# A nanobody against a DUF465 protein, swap by swap

The starting design is a 126-residue nanobody that lies across the helices of its target, a DUF465 domain-containing protein from Pseudomonadota.

Target sequence: MSHTPFELSEEFPEYAPLIQKMNKGDAHFQRLTEAYHTLNRYVHRAESDIEPTSHQYLEEMKVRRSHLKDEILQMLKTGSEKPESDTPSSENPSIHSDF

Starting design: QVQLVESGGGLVQAGGSLRLSCAASGRTLSIYSMGWYRQAPGKQRELVAAISVFGNTKYGDFVKGRFTISRGNAKNTVYLQMNSLSVEDTAVYYCAAQIPANIIEPPSSPDEVDYWGQGTQVTVSS

Predicted structure:
């Protein structure tokens, strides 16, 4: 059986238990991971010529996959911080130069 | 946090055209399903147009081919091109964003929206 590359557990192995926990307990996170999985399957099938598409459209979908991954990572960083920090202050690791 | 800001509304004569814009500050809109909804006085908020992450579109039945939703080149802006406007189109138009559970199908209900803009008034004079 071929394995779909770029699975979230392979991209973020240190977060695998948290990913499972958040997928069961956080509807917003679940929607993000389902969106990532759907897009990742699409990109894999298009790259394998199972569902051919234009090069430009495929590259756009890869960029969107990367943005989904970044959003998921940001939520994982915030979620891993909450149990060790009860303060919602400036210790949020998702705070970056883009804000 | 996504902050949505609409622009391009105003007064236009019947038969005219307007192009609404929605820009985000913070994060790119590329991972969101986006939409335009409208609310006329005394009416419920209703779908005008929506576009999924994959680019699939859906329009309210009243649109009848007159409006077009699109994403900008930078993918941080969403547009609504409105042609052949009538008095019935007078409303406040809201930009809307959703993190999709299904990125293929665009949202069709206000209950599916995660983020709303403040709205922009469109007034069509006869």

Each chain is numbered sequentially, with no antibody numbering scheme. All structures and outcomes here are computed from models of the interface, not measured.

In the binder's CDR1 loop, R27 forms a salt bridge with target E71, and I31 rests on target H67, L68 and E71. CDR2 sets F54 against target L39, Y42 and M61. CDR3 places I99 by target H28 and L32, and I103 along target A35, T38 and L39. Each variant makes its swaps in the parent, meaning the best binder design so far.

## Around the three loops

Q: What does S33E+A101G do?

A: Binder S33 has no lasting contact with the target, while A101 leans on target R31. The pair is computed to be about neutral, and the parent stays. The variant's placement is uncertain, so contacts cannot explain the result.

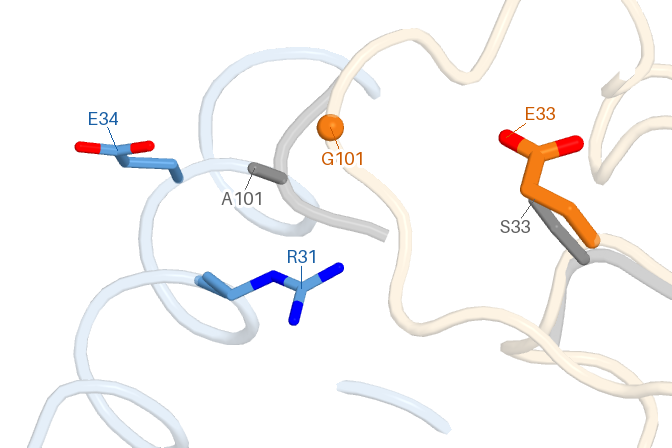
S33E+A101G near target R31 and E34, with old side chains in gray, new ones in orange and target residues in blue. Only one of the repeated predictions is pictured each time, with dashes for its possible hydrogen bonds; a bond that most other predictions lack is treated as absent in the text.

Q: What happens with F54Y?

A: Binder F54 sits against target L39, Y42 and M61, with a backbone hydrogen bond to Y57. The variant is predicted to bind more weakly and is set aside. No reliable structure emerges, but tyrosine adds only a hydroxyl, which may be costly to bury in this greasy patch.

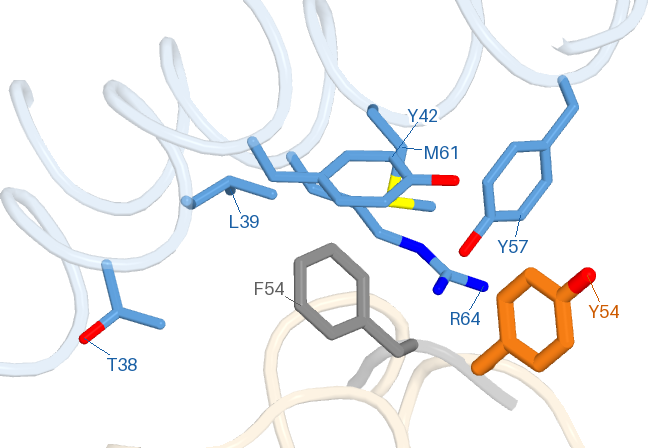
F54Y among target L39, Y42, Y57 and M61.

Q: How does F54E+I99M fare?

A: Binder F54 covers that same patch, and I99 touches target H28 and L32, with a backbone hydrogen bond to R31. This combination is computed to be unfavorable. Its contacts are unresolved. A charge among nonpolar side chains is a plausible cost, though either swap could be responsible.

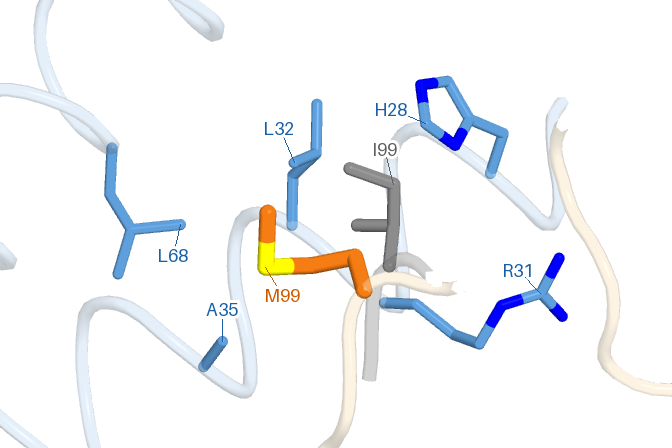
I99M beside target H28, R31 and L32.

Q: What about R27Y+I103L?

A: Binder R27 pairs with target E71 and hydrogen-bonds to Q74, while I103 spans target A35, T38 and L39. Predicted binding is much the same, so the parent is kept. The nanobody shifts, with Y27 meeting target H67 and L103 keeping only target L39. Binder S30 replaces T28 against target H67, and binder I99 loses its backbone hydrogen bond. The new packing may offset the losses.

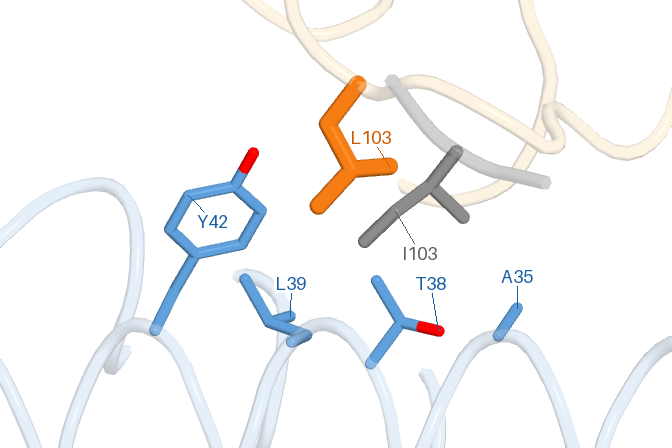
I103L beside target A35, T38, L39 and Y42.

## CDR2 and CDR3 along the helices

Q: What comes of S52L+I99R?

A: Binder S52 just grazes target R64, and I99 lies against target H28 and L32. Weaker binding is predicted, and neither swap is kept. The model cannot place this variant with confidence. Arginine at 99 would bring positive charge near target R31, which may hurt, but the leucine could also contribute.

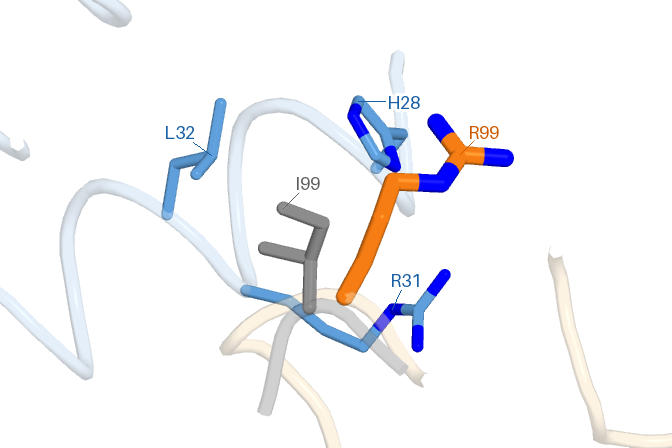
I99R laid onto the parent's pose, near target H28, R31 and L32.

Q: What does F54M+P100F do?

A: Binder F54 contacts target L39, Y42 and M61, while P100 only brushes target R31 and A35. The pair is computed to be favorable and becomes the parent. M54 settles against target Y57 and M61, and F100 hardly reaches target A35. Elsewhere, binder A101 meets target E34, I104 meets target Y42, and D114 hydrogen-bonds to target H28. Framework R71 is also no longer close to the like-charged target R64. The gain may come from this broader reseating, and neither swap can be credited alone.

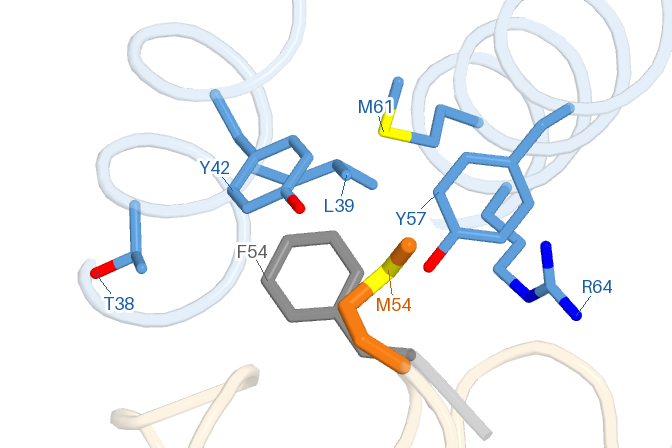
F54M among target L39, Y42, Y57 and M61.

Q: How does A101G+I103F compare with this parent?

A: Binder A101 now rests on target E34, and I103 on target A35, T38, L39 and Y42. The variant is predicted to bind more weakly and is dropped. With no dependable structure, the cause is a guess: glycine may loosen the loop, or the ring may be too bulky against the helix.

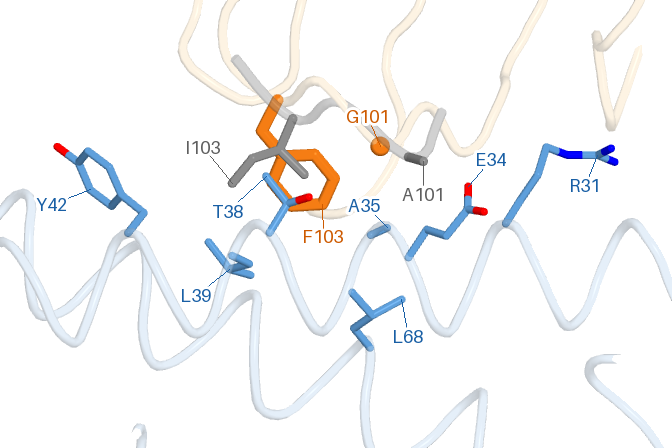
A101G+I103F near target E34, A35, T38, L39 and Y42.

## Charges and side-chain fit across the loops

Q: What happens with R27E?

A: Binder R27 lies against target E71 in a salt bridge. The swap is computed to be unfavorable, so arginine stays. The new arrangement is uncertain, but turning an attraction into a repulsion between two acids is a likely explanation.

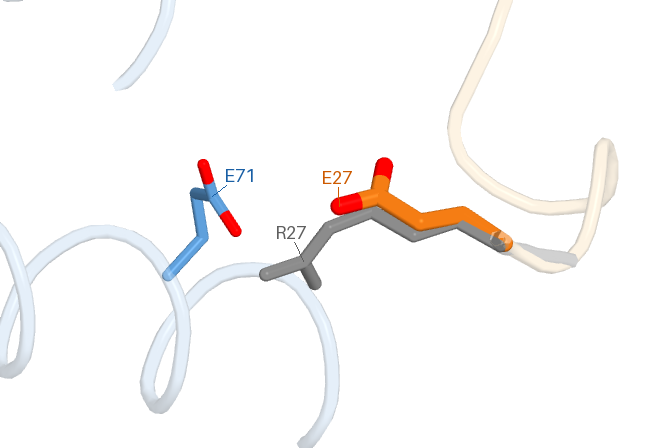
R27E laid onto the parent's pose, beside target E71.

Q: And Q98D?

A: Binder Q98 makes no consistent contact with the target. The swap is computed to make little difference and is not kept. D98 also finds no steady partner, but the nanobody moves. Binder M54 trades target Y57 for L39 and Y42, I99 and I104 lose packing against target R31 and Y42 respectively, and framework R71 nears target R64 again. These changes apparently balance.

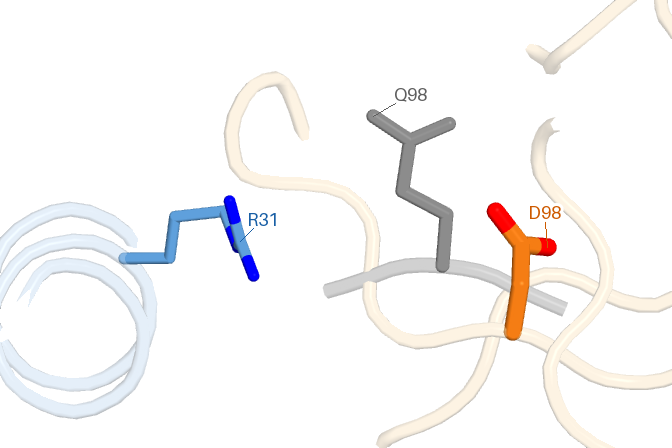
Q98D with target R31.

Q: What is the effect of I31V+I103Q?

A: Binder I31 touches target H67 and L68, and I103 covers target A35, T38, L39 and Y42. The variant is predicted to bind about as tightly as the parent, which stays. V31 keeps the same partners, while Q103 touches target A35 and L68. Valine seems an adequate stand-in, and glutamine's methylene groups may preserve some packing.

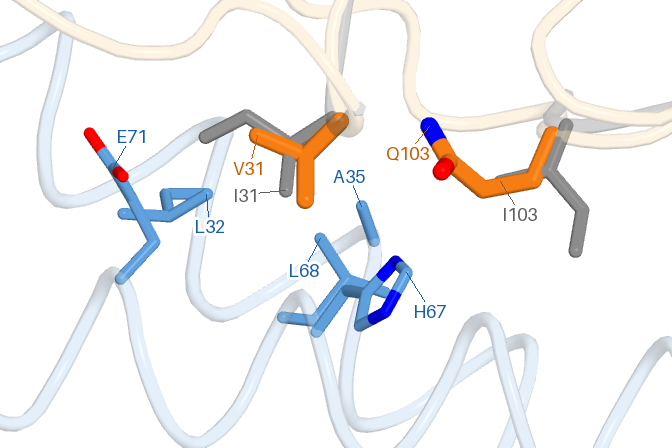
I31V+I103Q near target A35, H67 and L68, with the parent laid onto the variant's pose.

Q: How does M54Q+F100L fare?

A: Binder M54 lies against target Y57 and M61, and F100 skims target A35. Together the swaps are computed to be unfavorable, and the parent is unchanged. The binding geometry is unclear. A polar amide at 54 may suit the patch poorly, as tyrosine and glutamate seemed to, but this pair does not isolate it.

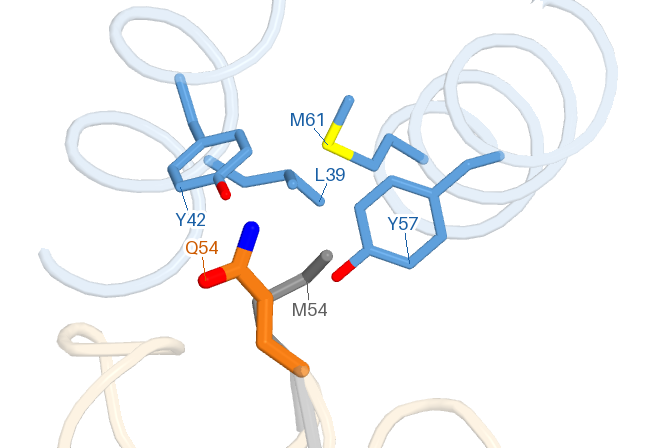
M54Q laid onto the parent's pose, among target L39, Y42, Y57 and M61.

Q: What about I99Y+I104M?

A: Binder I99 nestles among target H28, R31 and L32, and I104 touches target Y42. This variant is predicted to bind far more weakly and is discarded. No trustworthy placement results. Tyrosine may be too large for the site at 99, although the change at 104 could matter too.

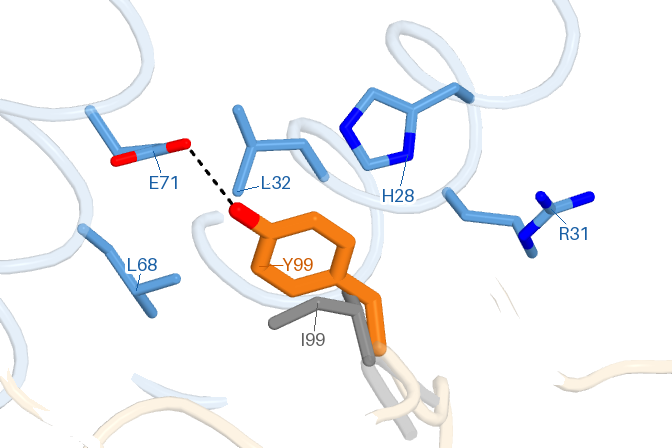
I99Y near target H28, R31, L32, L68 and E71.

## CDR1 and CDR3 contacts

Q: What does S30D do?

A: Binder S30 hydrogen-bonds to target H67 and has a backbone hydrogen bond to target R64. The variant is predicted to bind more tightly and becomes the parent. D30 keeps those bonds and also presses against both residues. The added packing probably helps, and a negative charge may suit the neighboring arginine and histidine, although no salt bridge appears.

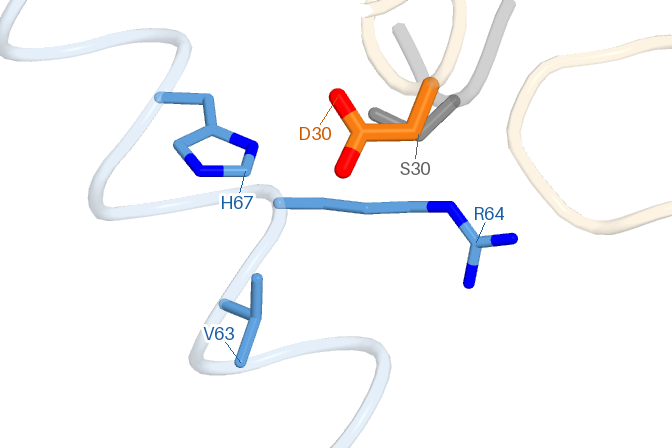
S30D beside target V63, R64 and H67.

Q: What comes of D30A+I99L?

A: Binder D30 engages target R64 and H67, while I99 contacts target H28, R31 and L32. The pair is computed to be strongly unfavorable, and the parent stays. The new contacts cannot be read reliably. Alanine lacks aspartate's charge and side-chain hydrogen bonding, a likely cost, but this variant cannot separate the swaps.

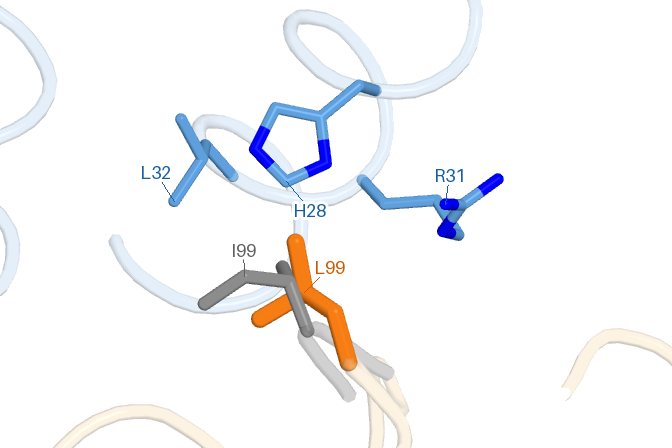
I99L beside target H28, R31 and L32.

Q: What happens with Y32T?

A: Binder Y32 makes only glancing contact with target E71. Much weaker binding is predicted, so tyrosine is retained. The variant's position is uncertain, and so light a contact does not explain the loss. The ring may instead support the shape of the binder's own loops.

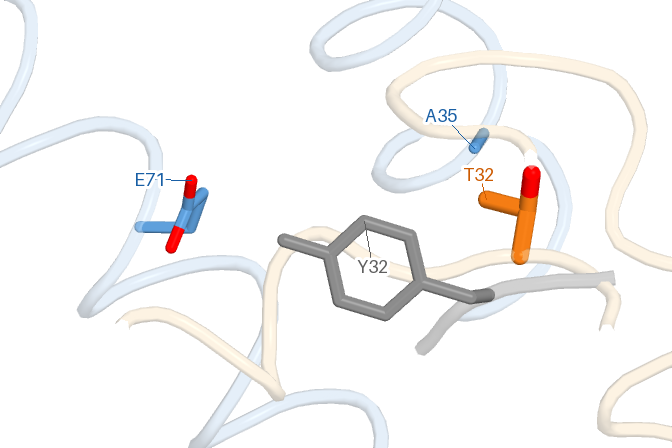
Y32T laid onto the parent's pose, with target A35 and E71.

Q: How does I99L+F100L fare?

A: Binder I99 sits among target H28, R31 and L32, and F100 scarcely meets target A35. The pair is computed to be strongly favorable and becomes the parent. L99 keeps target H28, L32 and the backbone hydrogen bond to R31, while L100 lightly brushes target R31 and A35. Binder M54 gains target L39, A101 gains target R31, and I104 gains target T38. Lost are D30's backbone bond to target R64, M54's packing against target Y57 and D114's bond to target H28.

The leucines may let CDR3 lie better along the helix. Each appeared earlier in an unfavorable pair, so either their partners caused those losses or the leucines work best together.

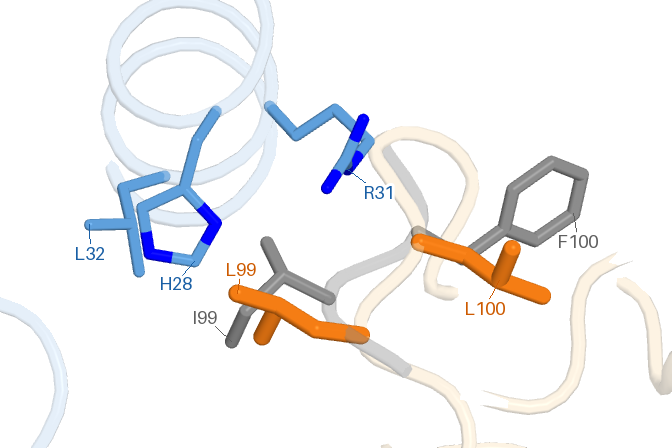
I99L+F100L beside target H28, R31 and L32.

Q: What is the effect of T28W+I31N?

A: Binder T28 grazes target H67, and I31 rests on target H67, L68 and E71. The variant is predicted to bind more weakly and is not kept. W28 lies against target H67, while N31 hydrogen-bonds to target R64 and touches L68. The nanobody shifts, so that binder Y32 gains hydrogen bonds to target H28 and E71, but V53 loses its backbone bond to target R64 and M54 leaves target L39 and Y42. The new polar contacts seem not to repay the loosening of CDR2.

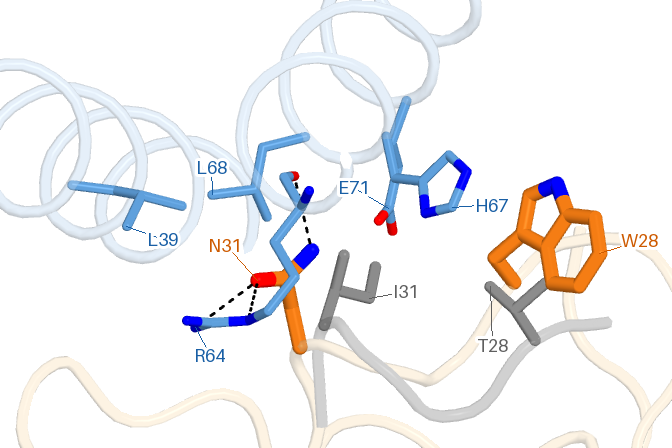
T28W+I31N near target R64, H67, L68 and E71.

## The whole interface

The best design overall carries S30D+F54M+I99L+P100L relative to the start. It is predicted to bind far more tightly, and its interface is modelled with confidence.

Final design: QVQLVESGGGLVQAGGSLRLSCAASGRTLDIYSMGWYRQAPGKQRELVAAISVMGNTKYGDFVKGRFTISRGNAKNTVYLQMNSLSVEDTAVYYCAAQLLANIIEPPSSPDEVDYWGQGTQVTVSS

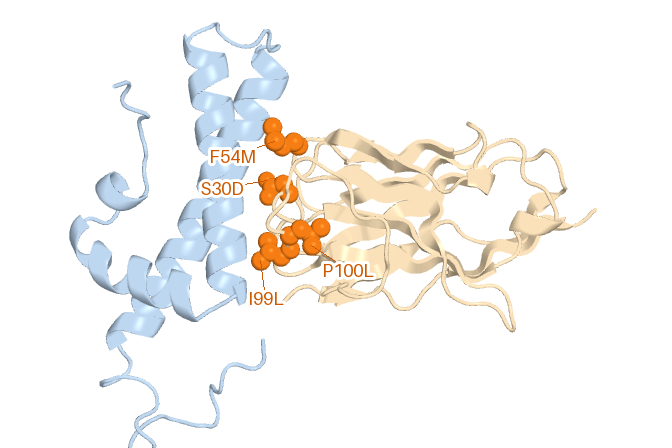
The final complex, with the target in pale blue, the binder in pale orange and side chains that differ from the start as orange spheres.

The predictions favor a binder that lays moderately sized nonpolar side chains along the target's helices. Binder position 54 suits a hydrophobic residue such as methionine near target L39, Y42 and Y57. In CDR3, the favored combination is leucine at 99, against target H28 and L32, with another leucine at 100. Binder A101, I103 and I104 extend the contact from target R31 to L39, and position 103 tolerates leucine or glutamine in the pairs tried.

In CDR1, the predictions favor aspartate at 30 beside target R64 and H67, a branched nonpolar residue at 31 over target H67 and L68, and tyrosine at 32 despite its slight contact. Arginine at 27 complements target E71, though tyrosine is tolerated there in one pair.

They disfavor an acid at binder position 27, threonine at 32 and tyrosine at 54. On the weaker evidence of paired swaps, they also argue against other polar residues at 54, alanine at 30, asparagine at 31, long or aromatic side chains at 99 and phenylalanine at 103.